Designing a nanobody against a bacterial prevent-host-death family protein

The target is a prevent-host-death family protein from bacteria.

Target sequence: MTFKETVILAIKLAHRQQQELVVGREDGRWEIVPITDARSDQLRPSVIVTGAGLKYPEHEDLYARLVAEGA

Starting nanobody: QVQLVESGGGVVQPGRSLRLSCAASGFTSSNGVMGWYRQAPGKQRELVASIILLGGPTNYADSVKGRFTISRDNSKNTMYLQMNSLKPEDTAVYYCAKQVYVGGRLEDYWGQGTQVTVSS

Structure prediction before any mutation:
């Protein structure tokens, strides 16, 4: 899955589960984990995803850059 | 100034259609959730339809599925609610709402509402 596809899936999951998720890179794959998961600090680059979208403006900026790069 | 402005309400006969619009201005982020809520006299405000702006997933109340469609104009900060096959039970004040993060805090914004009356 692309970064964009992964973030969109993560927003849907965060909405259903009423929790914050992290979308981040690990071992050449985009991963989705709960923000409470021990791995959440190890995923790089990463964004925090909520059921209302991206939580921080820095993550909106990173999203736009990674989508433009075709990640 | 953050602002949501609804339009398109009115009085119509059962079985007819209306299209509501919500113009959003003053928001700096293209992400968040927009939705339509309604409140009939003596009832609690209820969600009618919502759309997650990043990616566009939609959600509908069971009472409107198949009759109402939420959409947005990608080039504008405008959301629409197409209301087909209107019933007297749809009579309510309809509110546009937006949830968006501002500095990491989820904020709710509401419009003033537009009256929809479905009556013979």
């Amino acid at each position: 899955m692309t970064f964009k596809e992964t973030v969109i899936l993560a927003i849907k999951l965060a909405h259903r589960q009423q929790q914050e998720l992290v979308v981040g890179r690990e071992d050449g794959r985009w991963e989705i984990v709960p923000i409470t998961d021990a791995r959440s600090d190890q995923l790089r680059p990463s964004v925090i995803v909520t059921g209302a979208g991206l939580k921080y403006p820095e993550h909106e900026d990173l999203y736009a850059r990674l989508v433009a790069e075709g990640a | 100034q953050v602002q949501l402005v609804e339009s398109g309400g009115g009085v119509v006969q059962p079985g007819r259609s209306l299209r509501l619009s919500c113009a959003a201005s003053g928001f700096t982020s293209s992400n968040g959730v927009m939705g339509w809520y309604r409140q009939a006299p003596g009832k609690q405000r209820e969600l009618v339809a919502s759309i997650i702006l990043l990616g566009g997933p939609t959600n509908y109340a069971d009472s409107v599925k198949g009759r109402f469609t939420i959409s947005r104009d990608n080039s504008k900060n405008t959301m629409y609610l197409q209301m087909n096959s209107l019933k007297p039970e749809d009579t309510a004040v309809y509110y546009c709402a937006k949830q968006v993060y501002v500095g990491g805090r989820l904020e709710d914004y509401w419009g003033q509402g537009t009256q929809v009356t479905v009556s013979s």

Every structure and outcome here is a computer prediction, and none has been measured in a lab.

1. What does G56→D do? Binder G56, numbered sequentially along the chain, lies in the CDR2 loop and has no consistent target contact. Result: The edit is predicted to be harmless, and the starting design remains the template. Aspartate finds no partner either, which may be why little changes.

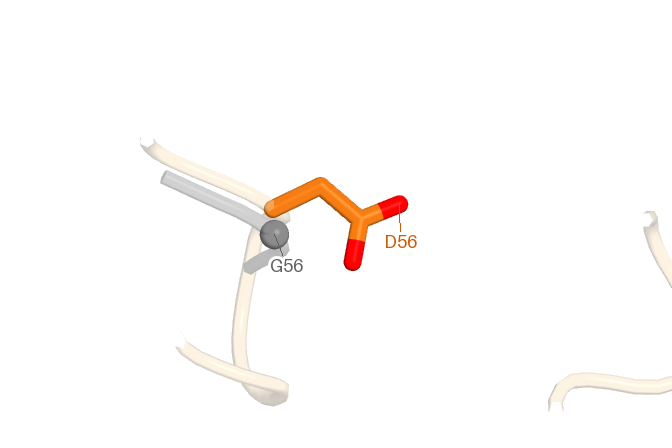
G56→D, with the old residue gray and the new one orange; target residues, blue in other close-ups, are too distant to appear. In every panel, a dashed line is a polar contact in that particular model; only those that persist from model to model count as bonds in the text.

2. How does L54→M fare? Binder L54, in CDR2, rests on a hydrophobic patch formed by target I11, L54 and Y63. Result: Predicted affinity is about the same, so the template stays. Methionine covers the same patch and seems a comparable fit. Elsewhere, binder I52 gains target H15, while binder N31 stops packing against target L54.

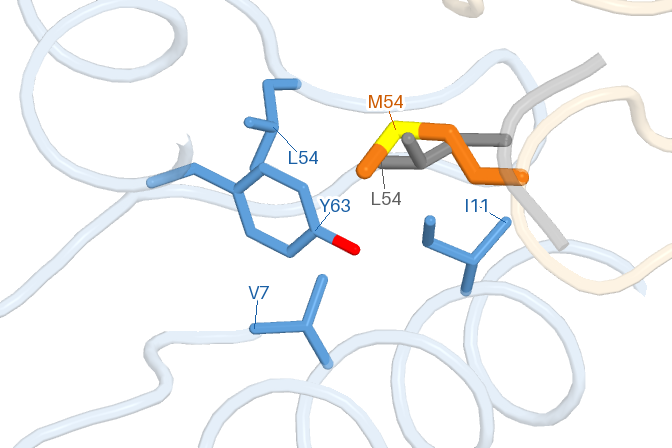
L54→M beside target V7, I11, L54 and Y63.

3. What about L54→I, which rearranges the side chain facing target I11, L54 and Y63? Result: This mutant is a better predicted binder and becomes the template. Its partners are unchanged, so contacts alone do not explain the gain. Isoleucine branches closer to the backbone, a shape that may suit the patch.

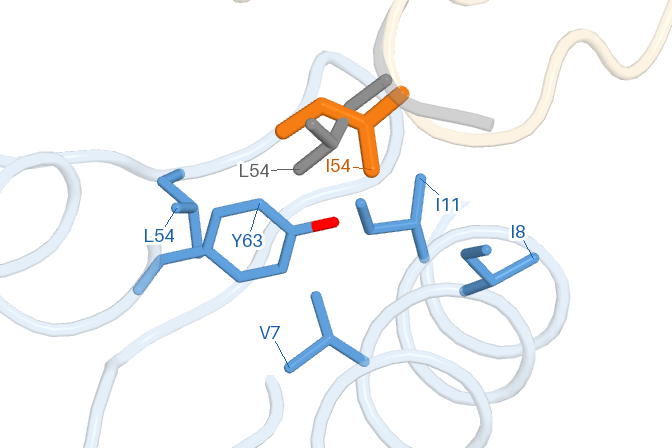
L54→I beside target V7, I8, I11, L54 and Y63.

4. What follows from P57→I? This CDR2 proline lies against target K12. Result: Predicted affinity increases, and the edit is kept. Isoleucine retains target K12 and adds I8 and I11, probably burying more of that helix's nonpolar face.

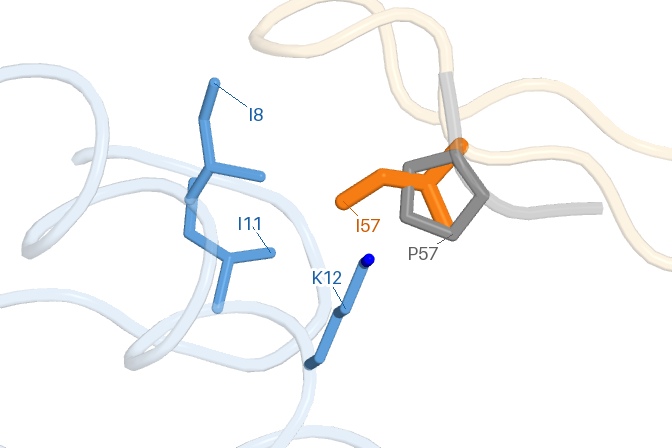
P57→I with target I8, I11 and K12.

5. How does S29→K/Y101→D fare? Binder S29, in CDR1, hydrogen-bonds to target E60. Binder Y101, in CDR3, hydrogen-bonds to target T50 and lies across T50, A52, L54 and K55. Result: The pair is predicted to be very harmful and is dropped. The model cannot place the binder reliably. Losing the broad aromatic ring is a plausible cause, but either edit could be responsible.

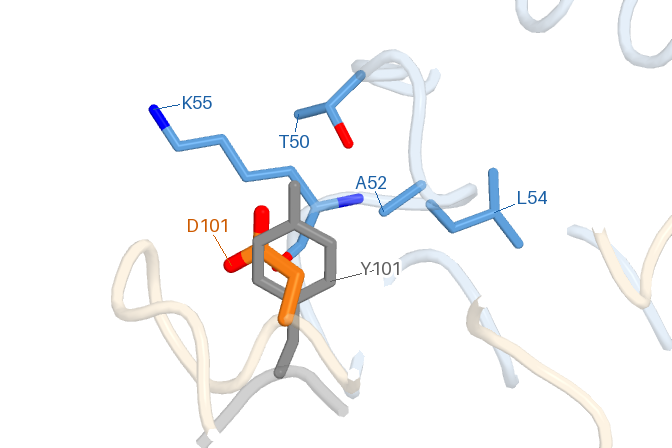
Y101→D with target T50, A52, L54 and K55.

6. What does V33→W/I57→E do? Binder V33, in CDR1, touches target A52, and binder I57 meets target I8, I11 and K12. Result: Predicted affinity decreases sharply, and the template stands. Tryptophan only grazes target A52. Glutamate forms a salt bridge with target K12 but gives up both isoleucines. The charge pair apparently cannot offset the lost packing, though the two edits' effects cannot be separated.

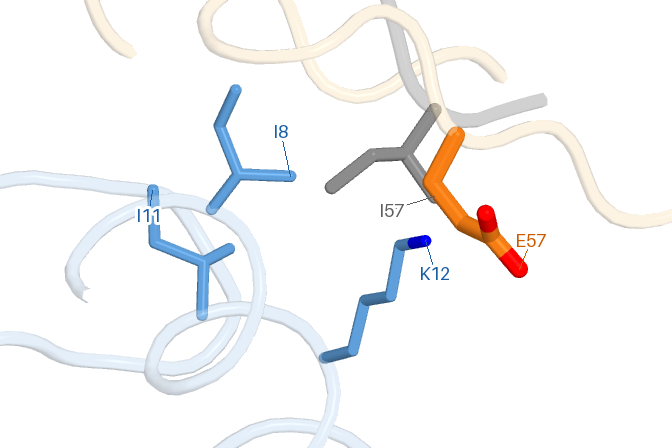
I57→E with target I8, I11 and K12.

7. What happens with N31→D/G56→D? Binder N31, in CDR1, sits against target L54 and E60, hydrogen-bonding to the former's backbone and to the latter. Binder G56 has no regular partner. Result: The pair is predicted to weaken binding and is set aside. Binder D31 keeps the backbone bond but brings a negative charge near target E60, and CDR3 loses some contacts. Repulsion is the likely cause, since G56→D alone appears harmless in mutant 1.

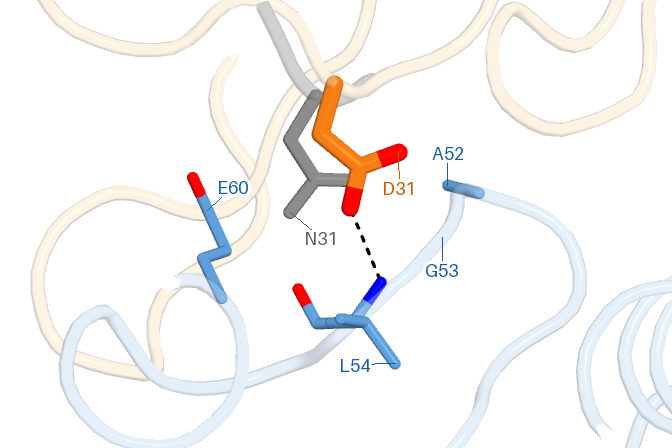
N31→D with target A52, G53, L54 and E60.

8. How about N31→M/G55→V? Binder N31 bonds to target L54 and E60, while G55, in CDR2, just brushes target I8. Result: This is a far poorer predicted binder, and neither edit is kept. No dependable binding arrangement emerges. Methionine cannot reproduce the amide's hydrogen bonds, and valine may strain a loop built around glycine, so either could contribute.

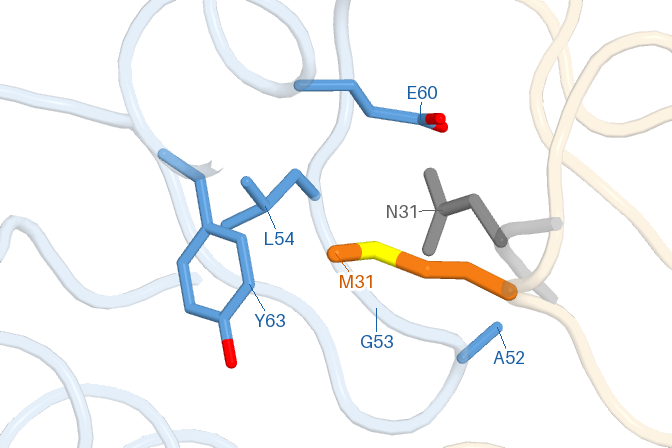
N31→M with target A52, G53, L54, E60 and Y63.

9. What does I54→F do where binder I54 meets target I11, L54 and Y63? Result: It is predicted to weaken binding greatly, so isoleucine stays. The modelled complex is too uncertain to read contacts from. Because leucine, methionine and isoleucine all fit here, the rigid ring may simply be too bulky.

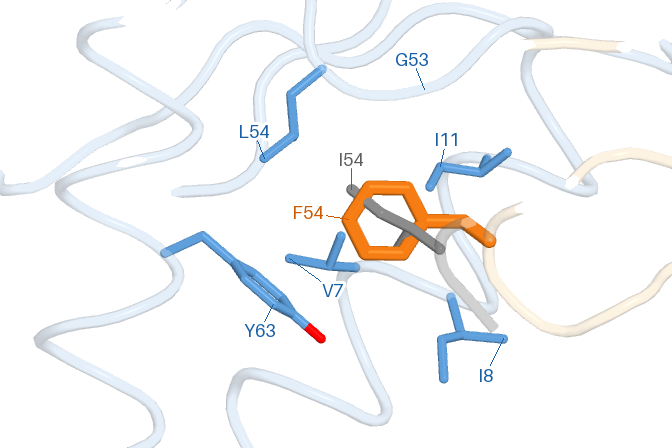
I54→F near target V7, I8, I11, L54 and Y63.

10. What comes of S30→D/I52→V? Binder S30, in CDR1, has no lasting contact, and I52, in CDR2, leans on target I11. Result: The pair is predicted to be helpful and joins the template. Binder D30 also lacks a partner, and V52 only skims target I11, G51 and A52. These contacts do not explain the gain, and neither edit can be credited alone.

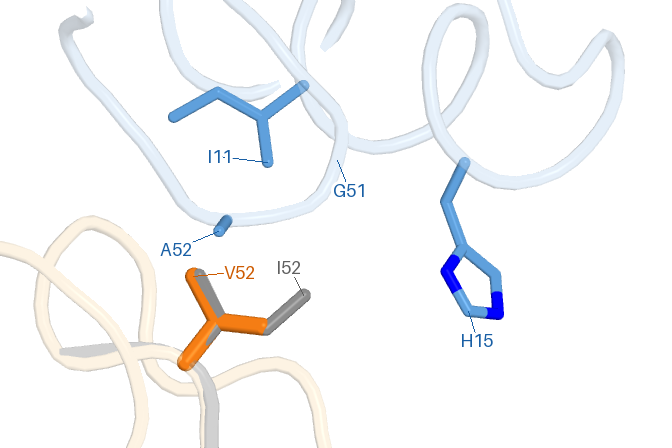
I52→V with target I11, H15, G51 and A52.

11. How does N31→F fare, replacing the amide that bonds to target L54 and E60? Result: Predicted affinity decreases steeply, and the template is unchanged. The ring touches target I11, G53, L54, E60 and Y63 but makes neither hydrogen bond. Binder G104 gains a backbone bond to target K55, yet binder I54 loses target L54 and Y63, and binder I57 loses target I11. The ring seems to gain its contacts at its neighbours' expense.

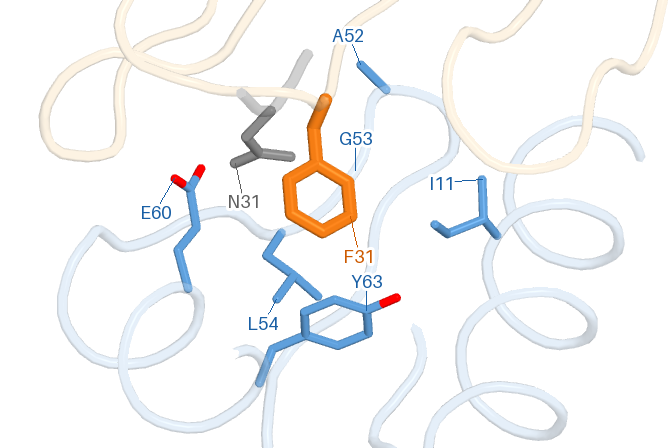
N31→F near target I11, G53, L54, E60 and Y63.

12. What does G56→D do on the current template, where binder G56 still has no regular partner? Result: It is predicted to strengthen binding and is carried forward. Aspartate makes no consistent contact, but neighbouring I57 renews its packing against target I8. The effect may be indirect, through loop shape, and the contrast with mutant 1 suggests that it depends on the surrounding sequence.

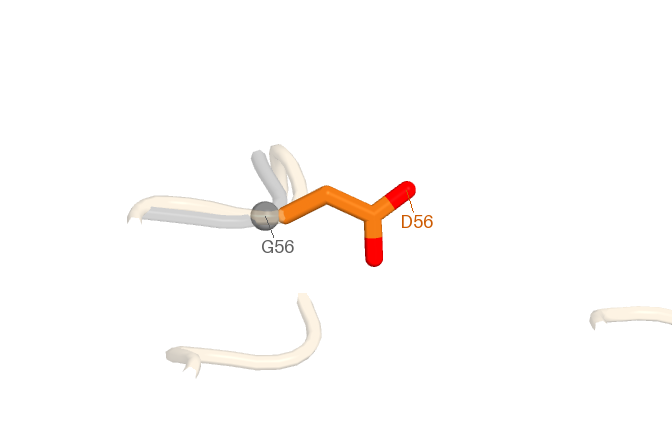
G56→D, with no target residue near enough to draw.

13. What about V33→F, where the binder's valine rests against target A52? Result: The mutant is a poorer predicted binder, so valine stays. Like tryptophan in mutant 6, phenylalanine makes only glancing contact with that alanine. A compact side chain seems to fit better here.

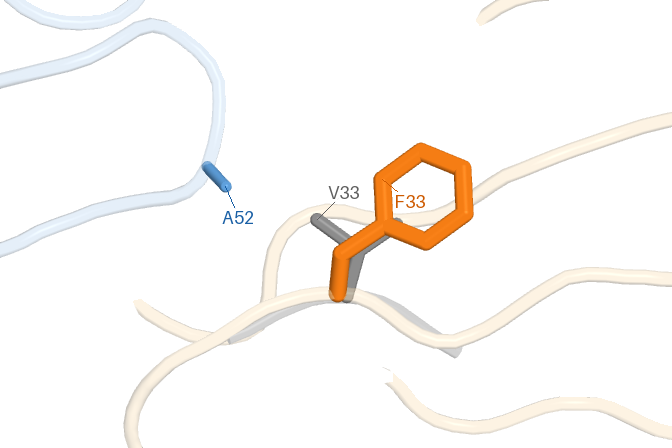
V33→F beside target A52.

14. What happens with I54→L, which restores the starting residue where isoleucine meets target I11, L54 and Y63? Result: Predicted affinity decreases, and the template keeps isoleucine. Leucine reaches the same partners, which again suggests that the difference lies in side-chain shape.

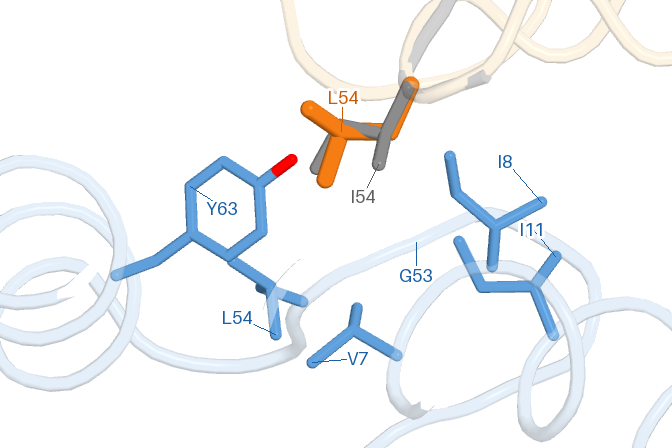
I54→L near target V7, I8, I11, L54 and Y63.

15. How does N31→F/Y101→F fare? Binder N31 bonds to target L54 and E60, while binder Y101 bonds to target T50 and covers the adjoining loop. Result: The pair is predicted to be very harmful and is discarded. Binder F101 keeps the packing without the hydrogen bond. Binder F31 touches target E60 and Y63 but bonds to nothing, and the backbone bond from binder G32 to target A52 disappears. Mutant 11 suggests N31→F is enough to explain this, leaving the effect of Y101→F unknown.

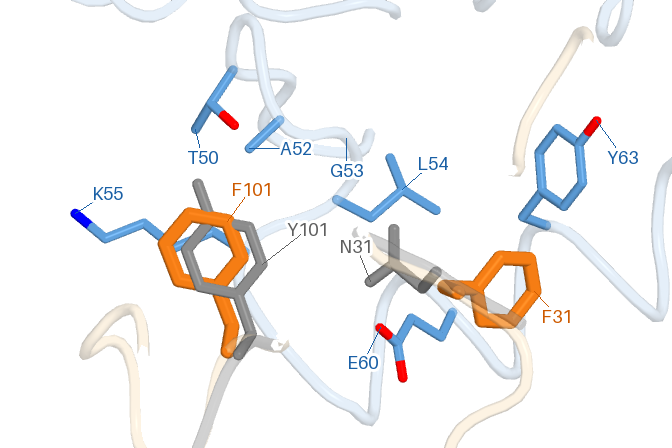
N31→F/Y101→F near target T50, A52, L54, K55, E60 and Y63.

16. What does N31→T do, putting a small polar residue where asparagine bonds to target L54 and E60? Result: It gives a much poorer predicted binder and is not kept. Threonine still bonds to target E60 but misses the L54 backbone, and binder G32 loses its bond to target A52. Polarity alone seems insufficient without asparagine's reach and geometry.

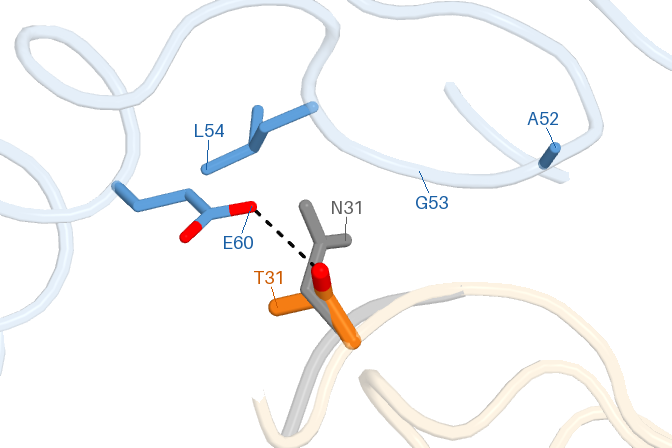
N31→T with target A52, G53, L54 and E60.

17. What follows from S29→F, at the binder serine that hydrogen-bonds to target E60? Result: The edit is predicted to be harmful, and serine remains. Phenylalanine finds no stable contact, while binder Y101 loses its bond to target T50 and its packing against A52 and L54. Losing the serine's anchor may let the binder shift.

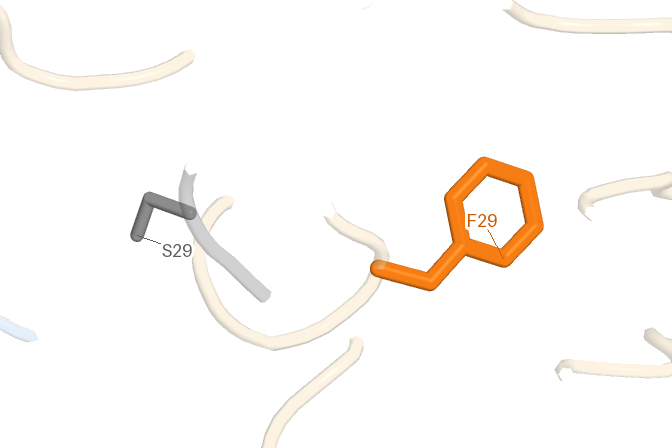
S29→F, with the old binder laid onto the new pose and no target residue close enough to draw.

18. What comes of V52→A/L106→R? Binder V52 and L106, the latter in CDR3, both now sit against target A52. Result: Predicted affinity decreases greatly, and the template stands. Alanine merely brushes target I11, arginine has no settled partner, and binder Y101 loses its bond to target T50 and its contact with L54. Less nonpolar cover around target A52 is a likely cause, though neither edit is tested alone.

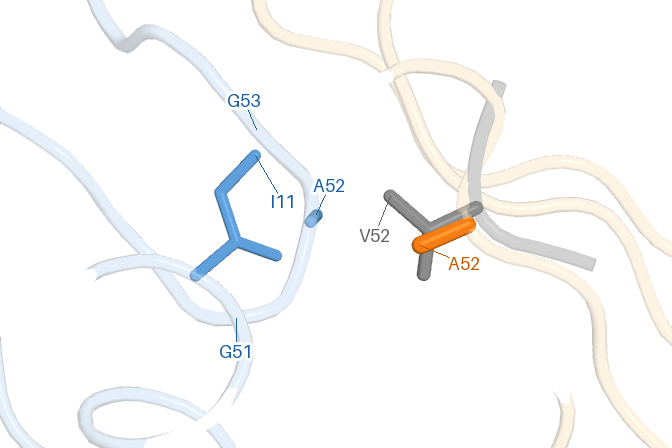
V52→A with target I11, G51, A52 and G53.

The best design overall is mutant 12, carrying S30→D/I52→V/L54→I/G56→D/P57→I. It is a far better predicted binder than the starting nanobody, and its interface is modelled with confidence.

Final sequence: QVQLVESGGGVVQPGRSLRLSCAASGFTSDNGVMGWYRQAPGKQRELVASIVLIGDITNYADSVKGRFTISRDNSKNTMYLQMNSLKPEDTAVYYCAKQVYVGGRLEDYWGQGTQVTVSS

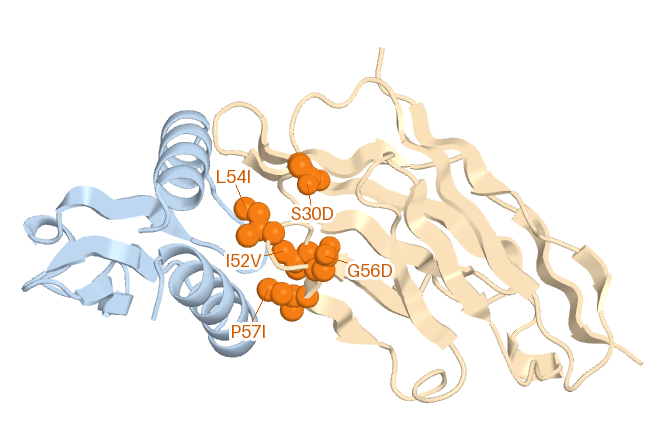
The final complex, with the target pale blue, the binder pale orange and side chains that differ from the start as orange spheres.

Against this target, the predictions favor medium-sized aliphatic side chains on the hydrophobic surface. Isoleucine does best of those tried at binder position 54, facing target I11, L54 and Y63, and at binder position 57, facing target I8, I11 and K12.

In CDR1 they favor precise hydrogen bonding: binder N31 bridging target E60 and the L54 backbone, binder S29 bonding to target E60, and binder G32 pairing with the backbone of target A52. Every mutant that replaces N31 is a poorer predicted binder. Around target A52, the favored design keeps nonpolar binder V33, V52 and L106, with Y101 lying along the target loop, although the evidence for the last three comes from paired edits. Binder D30 and D56 belong to this design without making consistent contacts.

The predictions argue against aromatic rings at binder positions 29, 31, 33 and 54, and against a negative charge beside target E60. Paired edits also caution against swapping the packing residues at binder positions 57, 101 and 106 for charged ones.